# Binder replacements against a Bacteroidales mobilisation domain protein

The target is a bacterial mobilisation domain-containing protein from Bacteroidales.

Target sequence: MSSNNKNIIIRLRVDEATARAIRAKANSHFNGNISACIRCATLQYEREFTSPSANSEITALLTAILRHLKKIGTNVNQTAHQINERMKVSPYGLSVSDIQPFVFFRNDLSAIWEHLNQIKERL

Starting minibinder, 83 residues: SNIDEEVTVGGIRYRMIYNPETEIIRLGKADSDDYKIYRARLEELKPDVYLLTIYKNGEVLMPIRYKPEELSIVAQFLVLSLL

Every structure and change in binding described here is computed, not measured.

## Arginine in place of Pro63

Once this replacement is adopted, the binder is predicted to bind far more tightly. Proline, on binder strand 6, rests against target Gly93 and pairs its backbone with target Leu94. Arginine keeps the pairing and adds a hydrogen bond to the target's Ser90 backbone, while binder Leu61 gains a backbone hydrogen bond to target Asn84. A long donor side chain plausibly suits this target loop's exposed carbonyls. The mutant becomes the baseline.

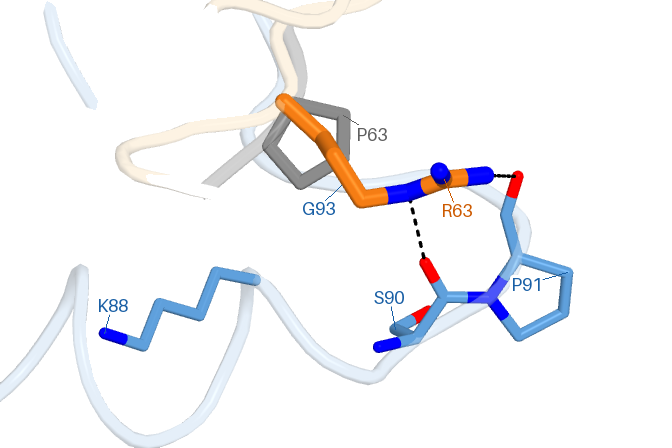
Arginine (orange) in place of Pro63 (gray, old binder overlaid on the new pose), with target Lys88, Ser90, Pro91 and Gly93 (blue). Throughout, dashed lines are the polar contacts of just the one model drawn; only those that persist from model to model count as bonds in the text.

## Glutamine in place of Arg63, phenylalanine in place of Ile73, methionine in place of Phe77

Against the baseline, these replacements sharply lower predicted affinity, leaving no reliable pose. Besides removing the arginine, they alter binder helix 1, where Ile73 and Phe77 cover a largely hydrophobic patch around target Ile99. Any of them could be responsible.

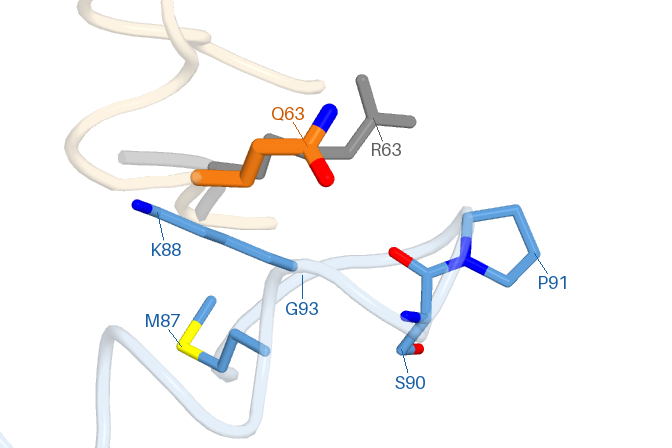
Glutamine in place of Arg63, with target Lys88, Ser90 and Pro91.

## Phenylalanine in place of Leu45

Modelled engagement of the target persists essentially unchanged, so leucine stays. On binder strand 4, leucine only grazes target Tyr92. Phenylalanine packs against that ring, but the fuller contact brings no evident benefit.

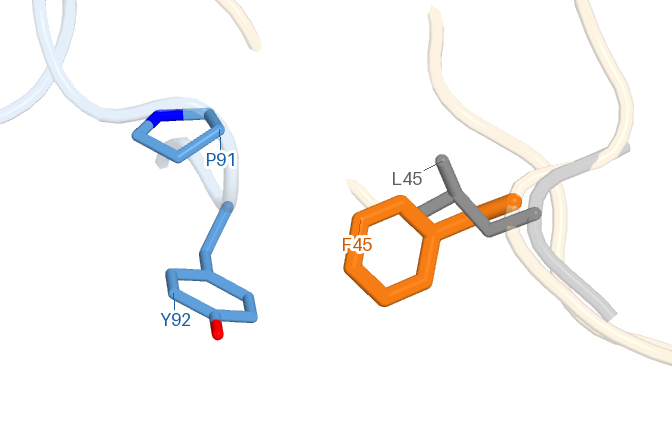
Phenylalanine in place of Leu45, with target Pro91 and Tyr92.

## Tyrosine in place of Phe77

Following this replacement, the binder is expected to bind more weakly. Phenylalanine sits among target Leu94, Ile99, Phe102 and Val103. Of these, tyrosine keeps Ile99 and Val103, and it hydrogen-bonds to target Asn84, which loses its bond to binder Leu61. Accommodating the hydroxyl seems to cost more than new packing by binder Val60 and Met62 returns.

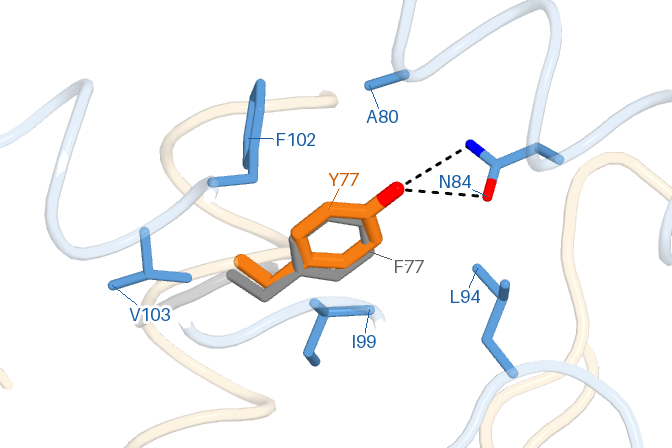
Tyrosine in place of Phe77, with target Asn84, Leu94, Ile99, Phe102 and Val103.

## Glutamate in place of Val60, isoleucine in place of Val79, phenylalanine in place of Leu80

With these replacements, the binder is predicted to hold the target more loosely. Glutamate makes a backbone hydrogen bond to target Lys88, which valine only brushes, and binder position 79 still has no stable contact. Phenylalanine trades target Val103 for Asn77. Binder Arg63 loses its bond to target Ser90, which may contribute to the decline.

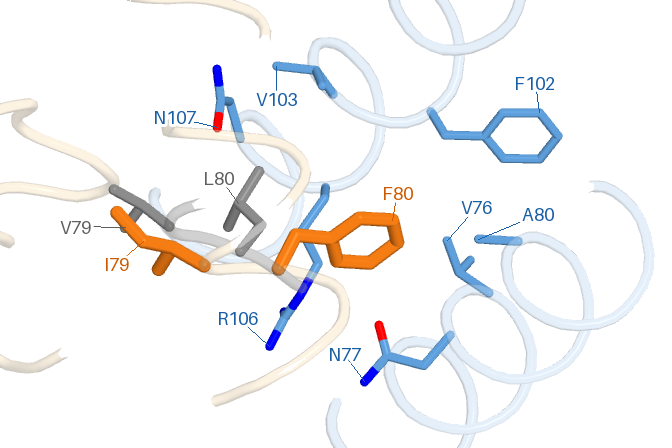
Phenylalanine in place of Leu80 and isoleucine in place of Val79, with target Asn77, Phe102 and Arg106.

## Threonine in place of Met62, serine in place of Arg63, valine in place of Ile64

Relative to the baseline, these strand 6 replacements lower computed affinity. Backbone pairing with target Leu94 survives, with valine packing against that residue and threonine grazing it. The bond to target Ser90 disappears, presumably beyond serine's reach. Binder Leu61 and Phe77 also lose target Asn84 and Val103, respectively.

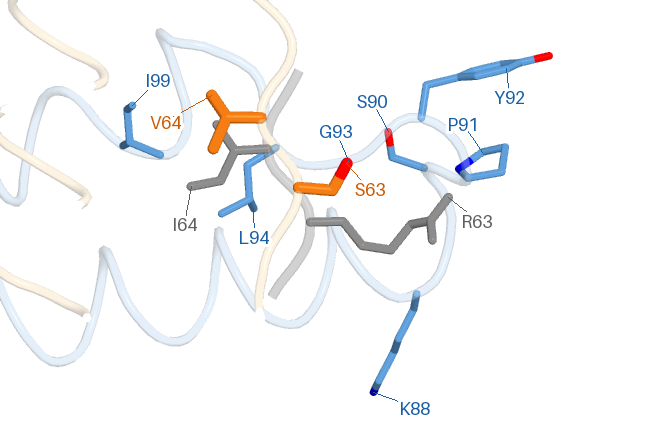
Serine in place of Arg63 and valine in place of Ile64, with target Ser90 and Leu94.

## Phenylalanine in place of Arg63, tryptophan in place of Ile64, leucine in place of Phe77

Predicted engagement wanes steeply, and the binder cannot be placed with confidence. Losing the donor to target Ser90, adding bulk near target Leu94 and removing a well-packed ring are all possible causes.

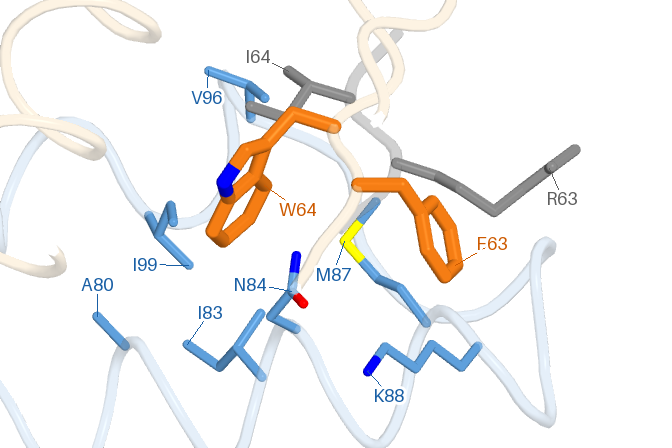
Phenylalanine in place of Arg63 and tryptophan in place of Ile64, with target Asn84, Met87 and Ile99.

## Aspartate in place of Leu80, asparagine in place of Leu83

Following these replacements, the binder is predicted to bind more strongly. Binder Leu80 lies against target Phe102, Val103 and Arg106, whereas aspartate concentrates on Arg106 and forms a salt bridge. Binder position 83 has no lasting contact either way, while Val60 and Met62 gain packing with target Lys88 and Asn84. Charge pairing is a plausible explanation, though neither replacement is tested alone. Both enter the baseline.

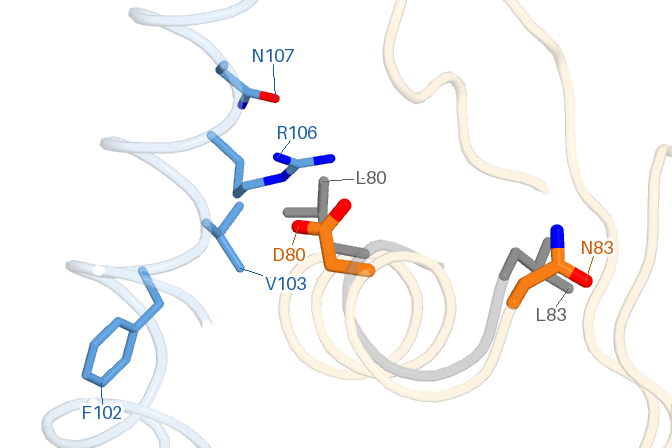
Aspartate in place of Leu80 and asparagine in place of Leu83, with target Phe102, Val103 and Arg106.

## Phenylalanine in place of Leu45, tyrosine in place of Glu70

With this pair installed, the binder is expected to bind far more loosely. In the baseline, Leu45 meets target Tyr92, and the loop residue Glu70 meets target Val96. The mutant yields no trustworthy pose, so contacts cannot explain the drop.

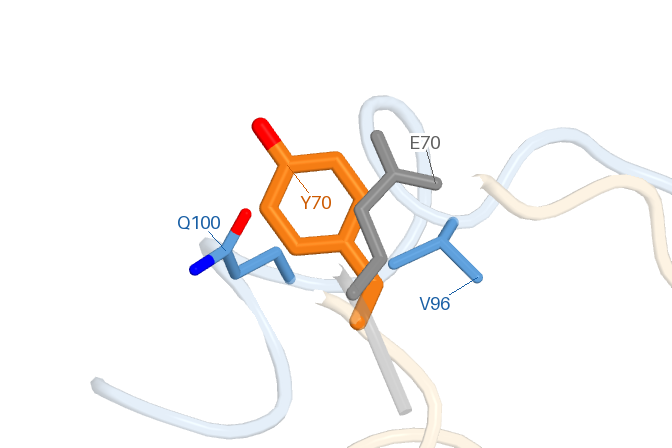
Tyrosine in place of Glu70, with target Val96 and Gln100.

## Methionine in place of Arg65, tyrosine in place of Gln76

Against the baseline, this pair greatly lowers predicted affinity and leaves the pose uncertain. Binder Arg65 hydrogen-bonds to the backbone of target Tyr92 and Gly93, while binder Gln76 touches target Val103. Methionine's side chain cannot donate such bonds, although tyrosine's bulk may also matter.

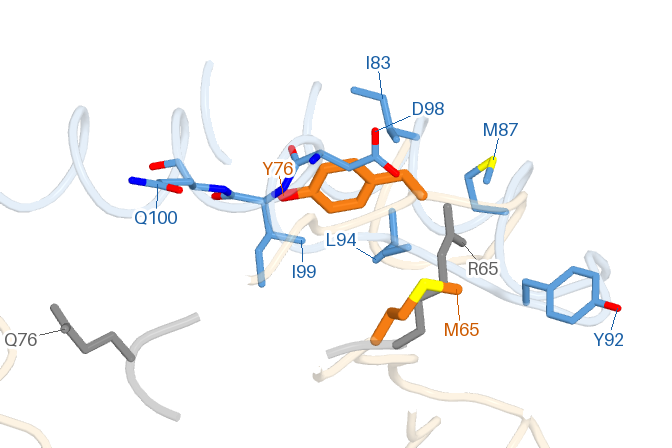
Methionine in place of Arg65 and tyrosine in place of Gln76, overlaid on the baseline pose, with target Tyr92, Leu94 and Ile99.

## Aspartate in place of Arg65, tyrosine in place of Glu70

Modelled engagement falls sharply, with no dependable pose. Short, negative aspartate probably suits the carbonyls of target Tyr92 and Gly93 poorly, but its effect cannot be separated from that of tyrosine near target Val96.

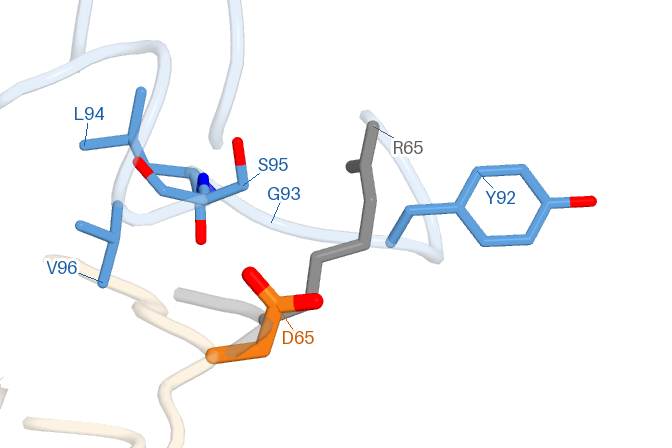
Aspartate in place of Arg65, with target Tyr92, Gly93 and Leu94.

## Phenylalanine in place of Leu45, tyrosine in place of Glu70, isoleucine in place of Ala75

After these replacements, predicted binding is stronger, and all three join the baseline. The new rings keep their predecessors' partners, target Tyr92 and Val96. Binder Ile73 exchanges target Val96 for Val103, and binder Arg63 gains packing with target Gly93. Target Arg106 loses its salt bridge to binder Asp80 but gains a hydrogen bond to binder Ser81.

Only Ile75 distinguishes this mutant from the earlier one carrying both rings. It makes no steady target contact, so it may act indirectly, perhaps by settling binder helix 1.

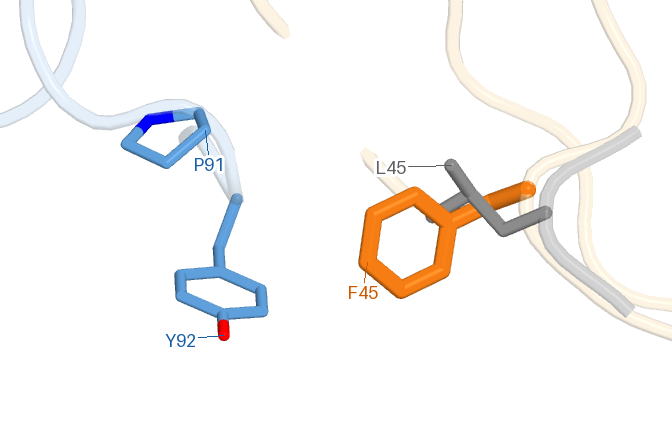
Phenylalanine in place of Leu45, with target Pro91 and Tyr92.

## Asparagine in place of Asp34, isoleucine in place of Asp80

Once these replacements are made, the modelled binder holds the target more loosely. Binder loop position 34 has no stable target contact in either form. Isoleucine touches target Val103 as well as Arg106, but the latter's bond to binder Ser81 is lost, suggesting that polar partners serve this arginine better.

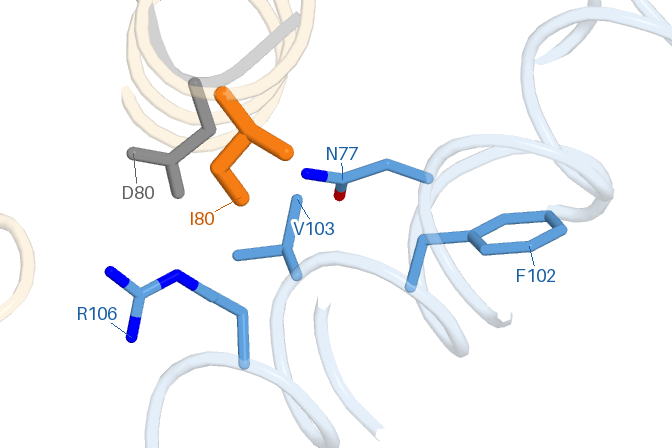
Isoleucine in place of Asp80, with target Val103 and Arg106.

## Glutamine in place of Leu61, tyrosine in place of Ile64, tryptophan in place of Ile73

Compared with the baseline, this set lowers computed affinity drastically, and no convincing pose emerges. Binder Leu61 bonds to target Asn84 through its backbone, while the isoleucines fit against target Leu94, Ile99, Gln100 and Val103. Large rings may overcrowd that surface.

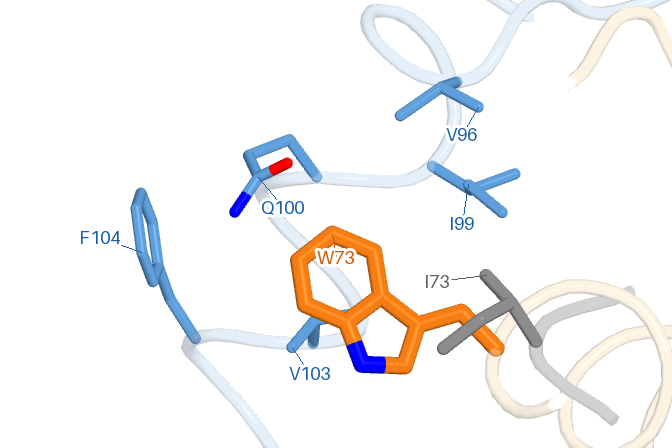
Tryptophan in place of Ile73, with target Ile99, Gln100 and Val103.

## Tryptophan in place of Arg63, phenylalanine in place of Tyr66

Predicted engagement wanes severely, leaving the pose unresolved. Binder Arg63 now hydrogen-bonds to the backbone of target Lys88 and Ser90, whereas binder Tyr66 merely skims target Val96. Losing arginine seems the likelier cause, though it is not isolated.

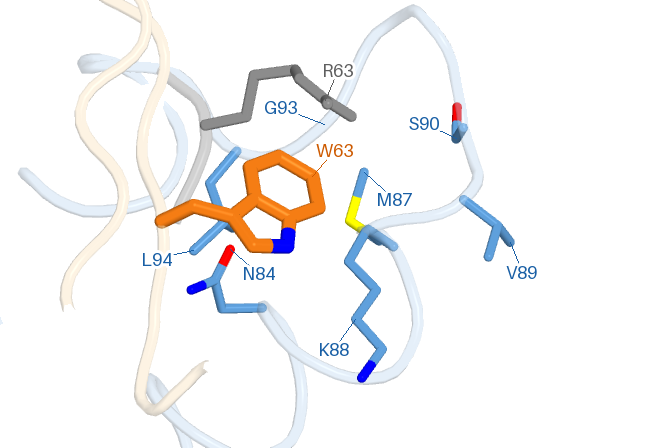
Tryptophan in place of Arg63, with target Lys88, Ser90 and Gly93.

## Glutamate in place of Val60

Following this replacement, the binder is expected to bind far more weakly. Glutamate keeps valine's packing against target Lys88 and adds a backbone hydrogen bond, but binder Arg63 loses its bonds to target Lys88 and Ser90. The earlier Glu60 mutant also loses the Ser90 bond, suggesting that the acid diverts the arginine or shifts the target loop.

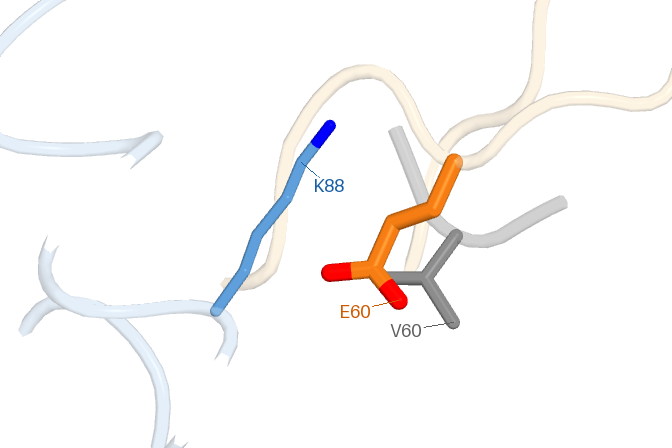
Glutamate in place of Val60, with target Lys88.

## Phenylalanine in place of Leu51, valine in place of Ile73

With these replacements, predicted binding is far looser, and the binder's placement is unreliable. Leu51, on binder strand 5, lightly touches target Pro91 and Tyr92. Phenylalanine could crowd that loop, or valine could underfill the space against target Ile99, Gln100 and Val103.

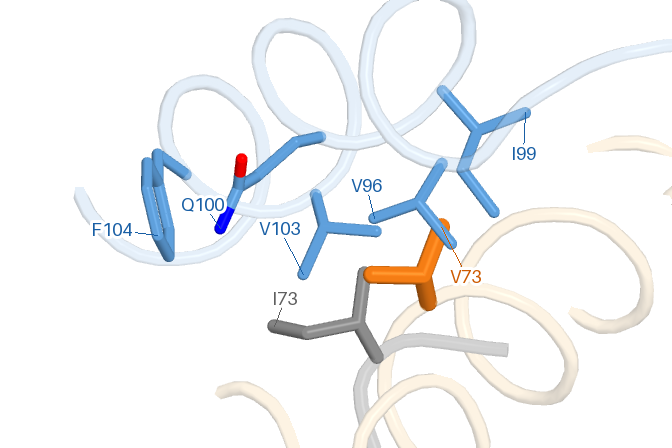
Valine in place of Ile73, overlaid on the baseline pose, with target Ile99, Gln100 and Val103.

## What this target wants from a binder

The best design carries Phe45, Arg63, Tyr70, Ile75, Asp80 and Asn83. Its interface is confidently modelled, and it is predicted to bind far more tightly than the start.

Final sequence: SNIDEEVTVGGIRYRMIYNPETEIIRLGKADSDDYKIYRARLEEFKPDVYLLTIYKNGEVLMRIRYKPEYLSIVIQFLVDSLN

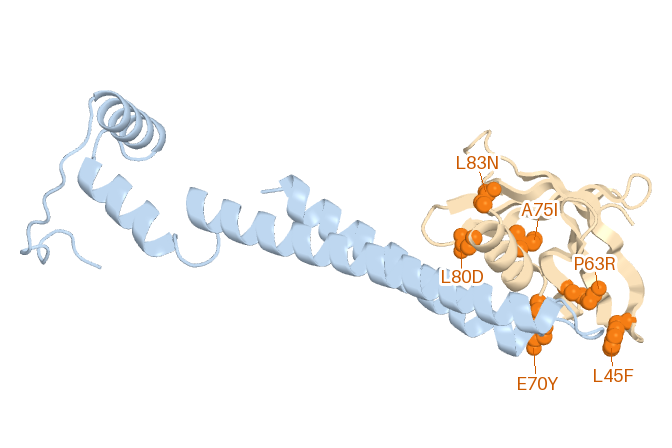
The final complex, with the target pale blue, the binder pale orange and side chains that differ from the start as orange spheres.

The predictions favor a binder strand that pairs with target Leu94 and offers long donors, Arg63 and Arg65, to the target loop's backbone. On the binder helix they favor hydrophobic Ile73 and Phe77 against target Ile99 and Val103, then polar Asp80 and Ser81 beside target Arg106. Rings at binder positions 45 and 70, facing target Tyr92 and Val96, are favored as a pair only when accompanied by Ile75.

The predictions disfavor glutamate at binder position 60, despite the nearby target lysine, and tyrosine at binder position 77. More tentatively, since those mutants combine replacements, they argue against removing either arginine, resizing Ile73 or returning position 80 to a hydrophobic side chain.